A tyrosine on a beta strand sits at the centre of this binding site, with an isoleucine beside it and a leucine nearby. The target is an Arc-like DNA binding domain-containing protein from Lactobacillaceae.

Target sequence: MADKPKEKRFLLRLDEDLYDRLAAAADRENRSVNAHIVTILAASAKQTTFEHRQIIGQAIAGKQLNQKNGLVELSGIYYRFLIENNDPVDAKASYTVLESNGNILTLKKIT

The starting design is a helical minibinder of 88 residues: SNLAYVRFAIFNHLDVMQYFVEEDPDLEFVKEIVKMLSDSVRRHMEEAGLKKEMEALRLFEKRVEKAESIEELKRVLERFIERILELQ

Predicted complex (target, then binder):
């Protein structure tokens, strides 16, 4: 029977310079280093994997791929894109989203 | 829900802005991209009724227009990101 908050524990290894910067930032906010790190991780975790899963497999017309800035808009959101095998954009082709990592879509040519 | 989607959209656009201010030296090109992304951020904020965030965005847009270097634009973006995180 659980009578305390459910937590998972793991060992995190950090570069000394990174730790020192996090500790300084935590001190400015009157927080422990642990509390500060948890706040950053919680903010990052709010970026939902749900949206990434819905985007996998979507079709994108090649004409939507802006070669000048390397961006594509999908469902009201601008992403950076990479073409599989670093192939050039074919504006007459269609592409599918193979993978989404952060703000980058990896695209595969369908036709 | 919709708020989770809107927050994802906003932070995705901020991450893309940060990429450009960090990686591209062409001030006017980067400003053009940041302004385009800012328009999209505004639409998401409006849909979610994020009034304080929209006020912060308006100030950000003015500072972007006035920025005279990539270094200034980087600081402007950093302040905006901090403000958005505070307003959550």
């Amino acid at each position: 029977m659980a009578d305390k908050p459910k937590e998972k524990r793991f060992l995190l290894r950090l570069d000394e310079d990174l730790y020192d910067r996090l500790a300084a930032a935590a001190d400015r906010e009157n927080r422990s280093v642990n509390a500060h790190i948890v706040t950053i991780l919680a903010a990052s975790a709010k970026q939902t994997t749900f949206e990434h899963r819905q985007i996998i497999g979507q079709a994108i017309a090649g004409k939507q791929l802006n070669q000048k800035n390397g961006l594509v808009e999908l469902s009201g959101i601008y992403y950076r894109f990479l073409i599989e095998n670093n192939d050039p954009v074919d504006a007459k082709a269609s592409y599918t989203v193979l993978e989404s990592n952060g703000n980058i879509l990896t695209l595969k040519k369908i036709t | 829900s919709n708020l989770a989607y809107v927050r994802f959209a906003i932070f995705n656009h901020l991450d893309v802005m940060q990429y450009f201010v960090e990686e591209d030296p062409d001030l006017e090109f980067v400003k053009e991209i940041v302004k385009m992304l800012s328009d999209s951020v505004r639409r998401h904020m409006e849909e979610a009724g994020l009034k304080k965030e929209m006020e912060a965005l308006r100030l950000f847009e003015k500072r972007v227009e006035k920025a005279e270097s990539i270094e200034e634009l980087k600081r402007v973006l950093e302040r905006f990101i901090e403000r958005i995180l505070e307003l959550q």

All structures and binding outcomes here come from computation, and none has been measured.

The binder's first helix lies against the target's I77 and Y78 and extends to its L71 and R80. The second helix meets that same tyrosine and the adjoining loops. Each mutant changes the binder and is compared with the reference, the best design so far.

## Position 36

Before M to L at position 36 goes on the order sheet, does it hurt binding? No, it is predicted to be essentially neutral. Both side chains rest on the target's Y78 from the second helix, so a similarly sized hydrophobic group seems to serve equally well. The binder's N12 loses touch with the target's Y79, and the starting design remains the reference.

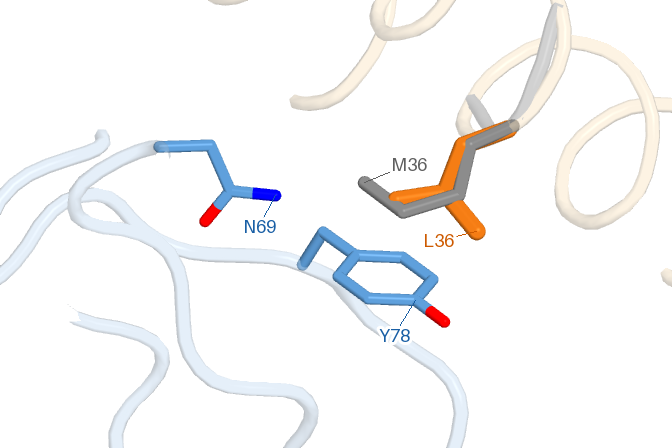
M to L at position 36 near target N69 and Y78, with the old binder laid onto the new pose, the old side chain gray, the new one orange and target residues blue. The close-ups each come from a single predicted structure, whose polar contacts are dashed; some don't hold up in repeat predictions, and the text doesn't count them.

## Positions 20 and 36

With F to M at position 20 and M to Y at position 36, does the binder become less sticky? Yes, it is predicted to be far less sticky. In the reference, these positions cover the target's L71 and Y78 respectively. The mutant cannot be placed reliably, so its contacts cannot tell us which change is responsible.

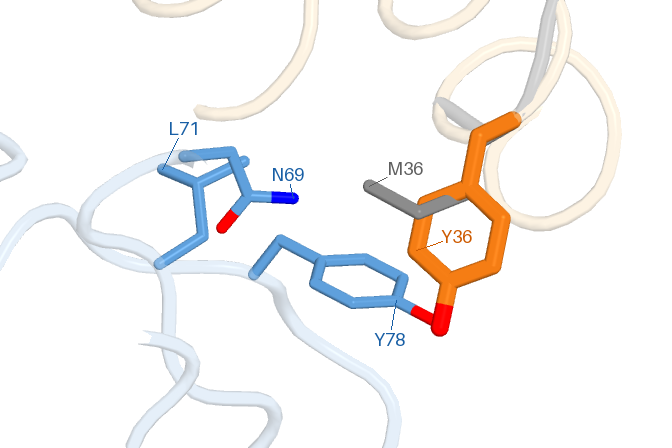
M to Y at position 36, laid onto the earlier design's pose, near target N69, L71 and Y78.

## Positions 12 and 33

Which way do N to Q at position 12 and I to F at position 33 shift affinity? Downward, with a large predicted drop. The binder's Q12 keeps the asparagine's contacts and adds the target's N103, while position 33 still meets the target's N69. However, the binder's F8 slips off the target's T48 and H52. Extra bulk at either position may disturb how the helices sit.

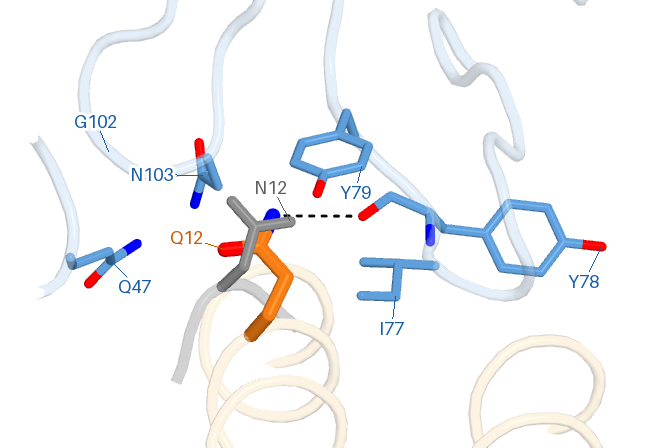
N to Q at position 12, with target I77, Y78, Y79 and N103.

## Positions 8 and 19

What verdict would you give F to N at position 8 with Y to Q at position 19? Unfavourable, as modelled binding goes down. The ring at position 8 spans the target's T48, E51, H52 and I77, whereas asparagine only grazes its Q47. The binder's Q19 trades packing on the target's R80 for hydrogen bonds to R80 and N103, and the binder's E23 gains a salt bridge to that arginine. These polar gains apparently cannot repay the lost packing.

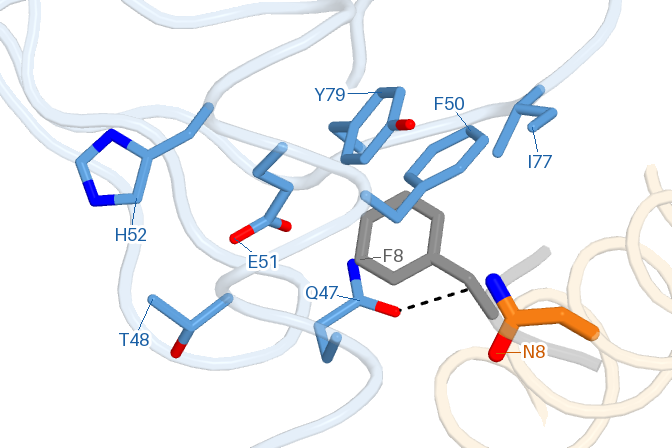
F to N at position 8, with target Q47, T48, E51, H52 and I77.

## Position 16

Does V to A at position 16 weaken or strengthen the association? It weakens it greatly in the prediction. Valine reaches from the first helix to the target's L71 and N103, but alanine hardly reaches even the latter. The binder's F8 also loses the target's T48. Removing valine's methyl groups probably leaves a gap in the interface.

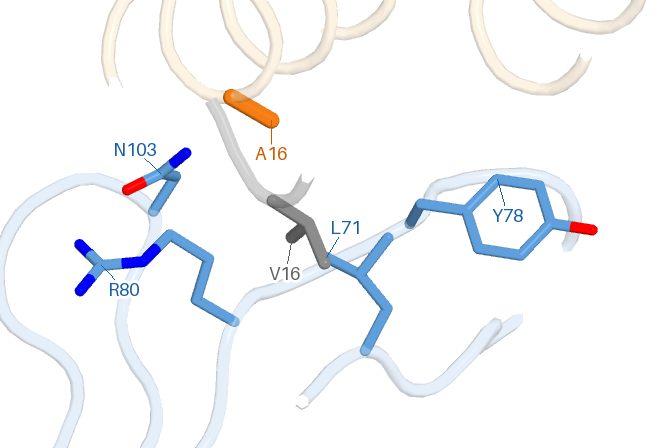
V to A at position 16, with target L71, Y78, R80 and N103.

## Positions 20 and 37

What happens to affinity with F to W at position 20 and L to Y at position 37? Predicted affinity falls steeply. The original residues lie against the target's L71 and Y78 respectively, and no dependable arrangement emerges for the mutant. Crowding by the larger side chains is plausible, though neither change is tested alone.

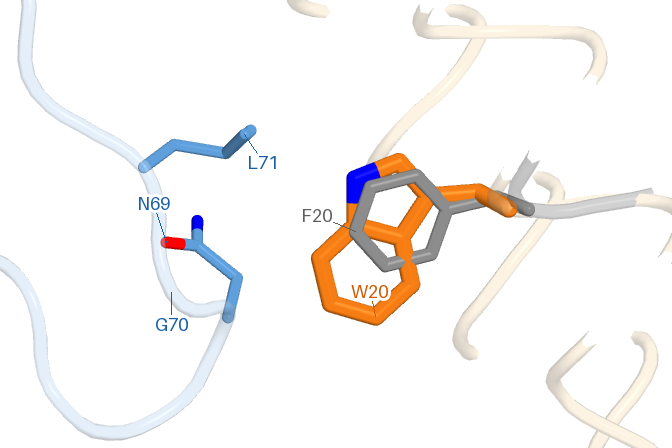
F to W at position 20, laid onto the earlier design's pose, near target N69, G70 and L71.

## Position 19

Would ordering Y to W at position 19 cost us any binding? No, the computed effect is essentially neutral. Tryptophan leans on the target's R80 as tyrosine does, which fits arginine's tendency to lie against aromatic faces. The reference is unchanged.

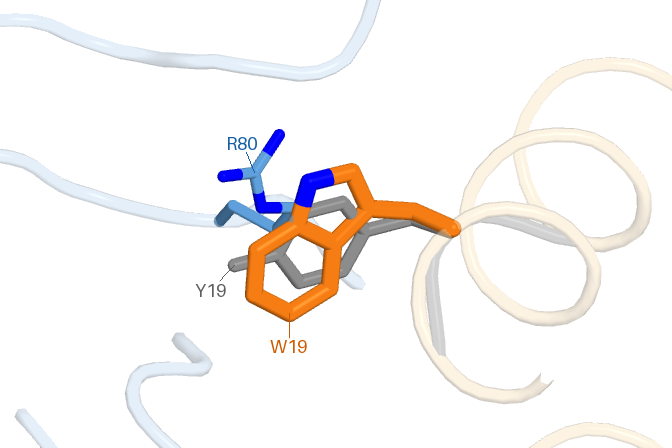
Y to W at position 19 beside target R80, with the old binder laid onto the new pose.

## Position 19 again

Does Y to F at position 19 make the binder less sticky? No, it is expected to be about equally sticky. The ring still meets the target's R80, so the hydroxyl seems dispensable. The binder's F8 loses the target's T48 and H52 here too, a warning that this loss alone need not mean a worse design. The change is not kept.

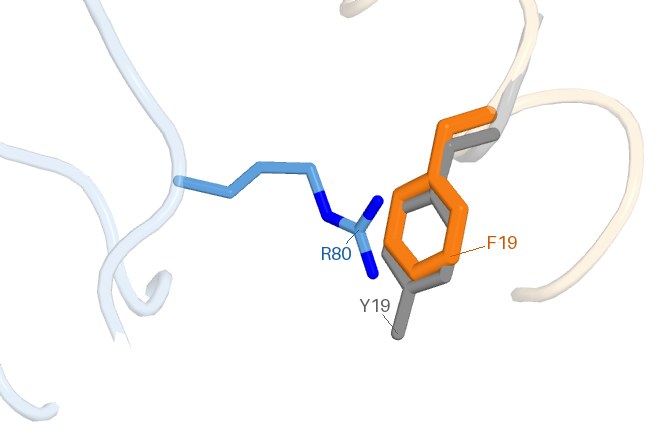
Y to F at position 19 beside target R80.

## Positions 11 and 20

In which direction do F to A at position 11 and F to L at position 20 move affinity? Downward, according to the prediction. Position 11 has no lasting contact with the target before or after, while position 20 loses its hold on the target's L71. That loss is a likely cause, although an indirect effect from position 11 remains possible.

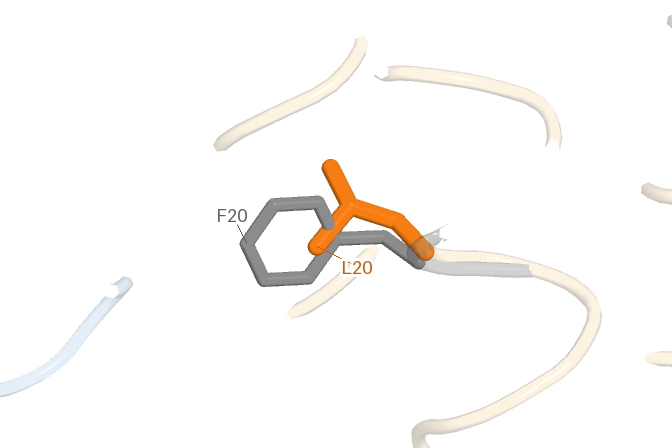
F to L at position 20, with the old binder laid onto the new pose.

## Position 12

How would you judge N to T at position 12? Favourably, since predicted binding goes up. Threonine gives up asparagine's hydrogen bond to the backbone of the target's Y78, keeps its neighbours I77 and Y79, and adds its N103. The binder's F8 and D15 also gain the target's I55 and N103 respectively. A compact, branched side chain may fit this strand well enough to outweigh the bond. This mutant becomes the reference.

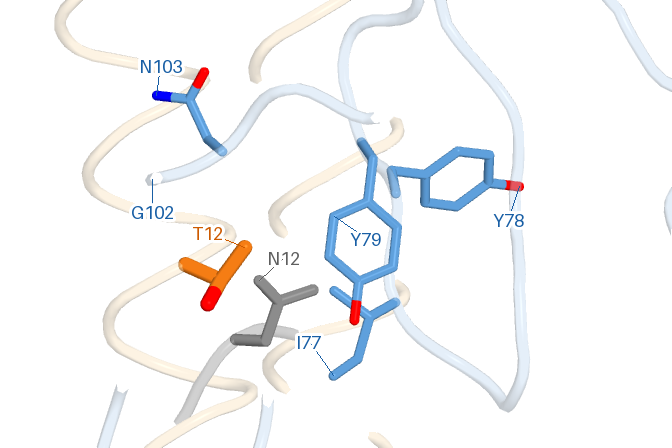
N to T at position 12, with target I77, Y78, Y79 and N103.

## Position 20

Does F to I at position 20 strengthen or weaken the association? It weakens the modelled association. Phenylalanine covers the target's L71, whereas isoleucine merely brushes its N69. Being hydrophobic seems insufficient here without the ring's reach and shape.

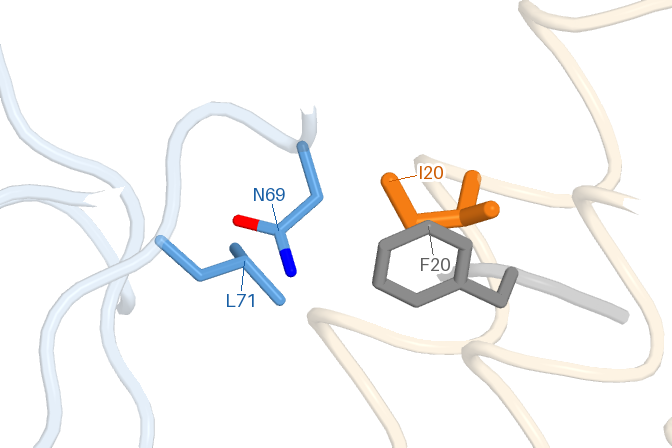
F to I at position 20, with target N69 and L71.

## Positions 9 and 33

What becomes of affinity with A to L at position 9 and I to L at position 33? Computed affinity falls sharply. These positions still touch the target's I77 and N69 respectively. Elsewhere, the binder's R43 loses a salt bridge with the target's E73, and the binder's H44 loses its hydrogen bond to the backbone of the target's G76. Bulk at position 9 could be lifting the second helix away, but the two changes cannot be separated.

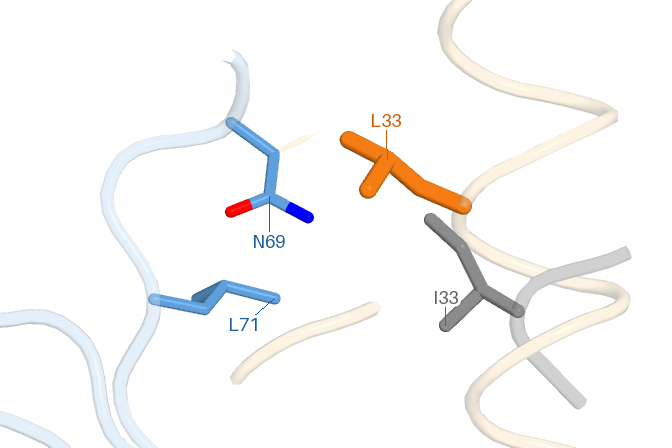
I to L at position 33, with target N69 and L71.

## Positions 19 and 33

Before we order Y to W at position 19 with I to V at position 33, does the pair hurt binding? No, it is actually predicted to help. Position 19 stays on the target's R80, while position 33 goes from packing on the target's N69 to skimming its N69 and L71. The binder's F20 and Y5 gain the target's N69 and E51 respectively, and the binder's F8 leaves the target's I55.

Tryptophan alone is neutral in the starting design, so the smaller valine may let its neighbours settle, or the changes may work together. Both join T12 in the new reference.

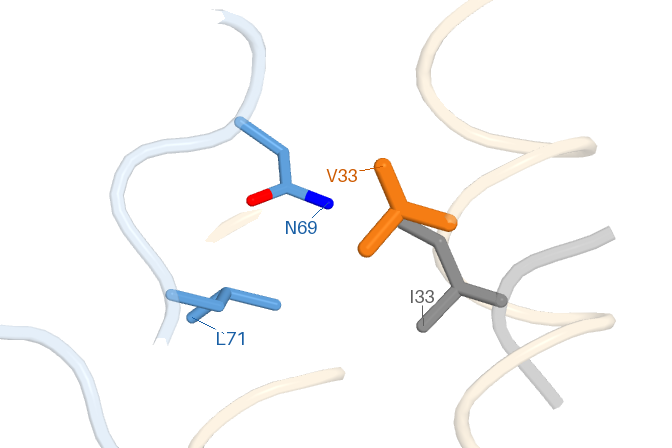
I to V at position 33, with target N69 and L71.

## Positions 12 and 36

With T to P at position 12 and M to I at position 36, is the binder less sticky? Yes, much less so in the prediction. The reference uses position 12 against the target's I77, Y79 and N103, and position 36 against its Y78. The mutant yields no trustworthy complex to inspect. Proline commonly disrupts helices and is the natural suspect, but isoleucine may contribute.

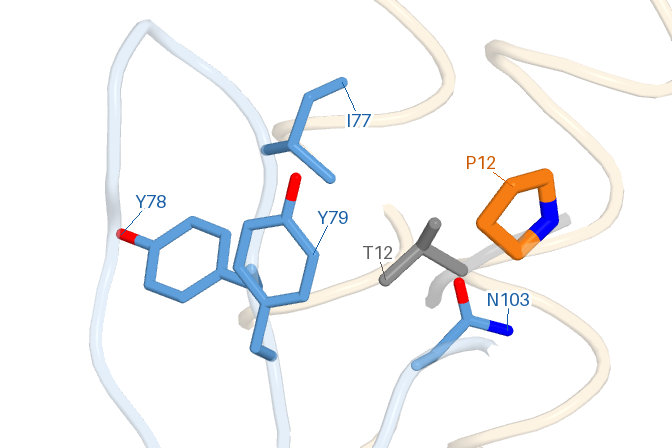
T to P at position 12, with target I77, Y78, Y79 and N103.

## Position 12 again

Which way does T to N at position 12 shift affinity? Downward, as affinity is expected to drop. Asparagine keeps threonine's packing partners and restores the hydrogen bond to the backbone of the target's Y78. Yet the binder's Y5 and D15 lose the target's E51 and N103 respectively. Again, the fit of the surrounding helix seems to count for more than this bond, and threonine stays.

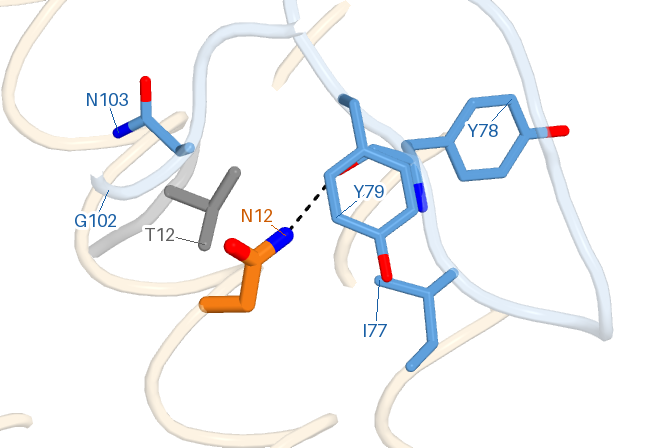
T to N at position 12, with target I77, Y78, Y79 and N103.

## Positions 36 and 41

What is your verdict on M to L at position 36 with V to S at position 41? Neutral, with modelled binding about flat. Leucine takes methionine's place on the target's Y78, and neither residue at position 41 steadily engages the target. The binder's V16 and F20 lose the target's L71 and N69 respectively, at no evident cost. Neither change is carried forward.

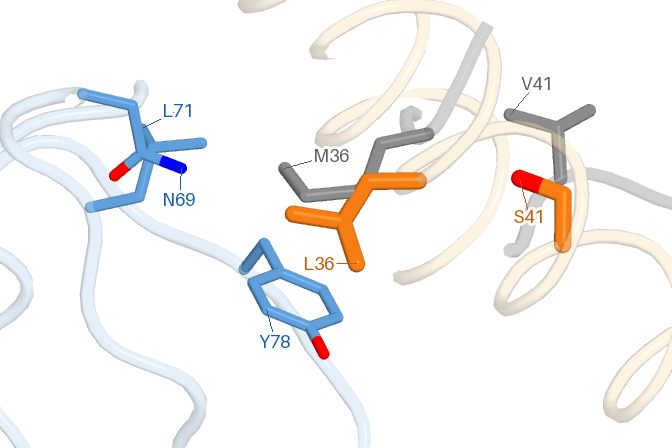
M to L at position 36 and V to S at position 41, with target N69, L71 and Y78.

## Positions 5 and 87

Do Y to F at position 5 and L to I at position 87 weaken or strengthen the association? They are predicted to do neither. Position 5 keeps the target's I77 but loses its E51 and a hydrogen bond to its S75 backbone, suggesting that these two interactions are dispensable. Position 87, in the fourth helix, makes no persistent target contact either way. The reference stands.

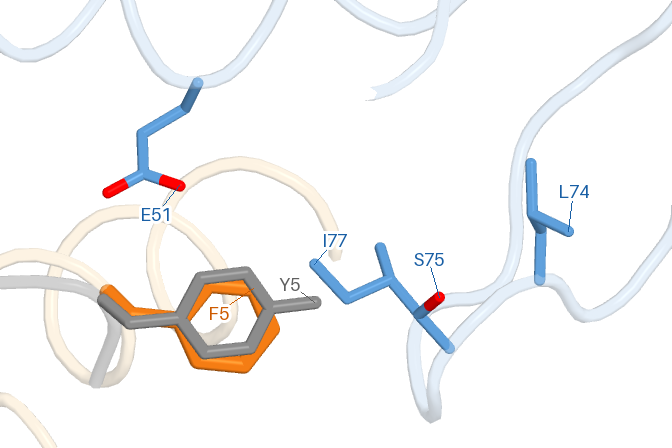
Y to F at position 5, with target E51, S75 and I77.

## Position 36 again

What happens when M to L at position 36 enters the current reference alone? Predicted affinity holds steady. Contact with the target's Y78 survives, and the binder's V16 and F20 show the same losses as in the pairing with serine at position 41. Those shifts therefore seem to follow the leucine. Methionine stays.

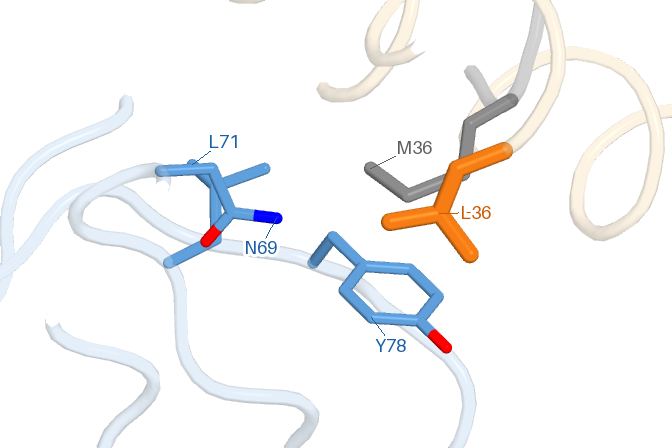
M to L at position 36, with target N69, L71 and Y78.

## What the target wants

The best design overall is predicted to bind better than the start. It carries N to T at position 12, Y to W at position 19 and I to V at position 33.

Final sequence: SNLAYVRFAIFTHLDVMQWFVEEDPDLEFVKEVVKMLSDSVRRHMEEAGLKKEMEALRLFEKRVEKAESIEELKRVLERFIERILELQ

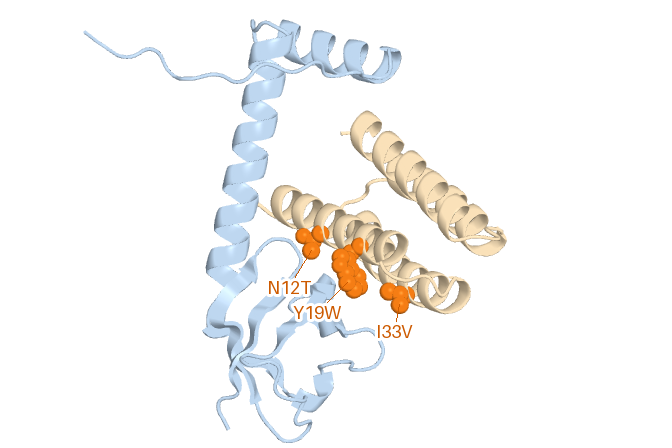
The whole final complex, with the target pale blue, the binder pale orange and side chains that differ from the start as orange spheres.

Along the binder's first helix, the predictions favor well-fitted packing. Single changes give the clearest support to threonine at position 12 against the target's I77, Y79 and N103, and to valine at 16 and phenylalanine at 20 against its L71. Position 19 accepts Y, F or W beside the target's R80. Rings at positions 5 and 8 and alanine at 9 surround the target's I77, though the evidence for them comes from paired changes.

On the second helix, the predictions favor M or L at position 36 against the target's Y78, and valine at 33, at least alongside tryptophan at 19. The best design also keeps its own H13, L37 and S40 around that tyrosine. Its H13, S40 and H44 hydrogen bond to the target's backbone, and its R43 pairs with the target's E73, although none of these is tested alone.

The predictions discourage shrinking position 16 or replacing the phenylalanine at 20. Less certainly, they warn against losing the ring at 8, placing proline at 12, or adding bulk at 9, 12, 33, 36 or 37. On this surface, they favor preserving close packing over gaining a hydrogen bond at its expense.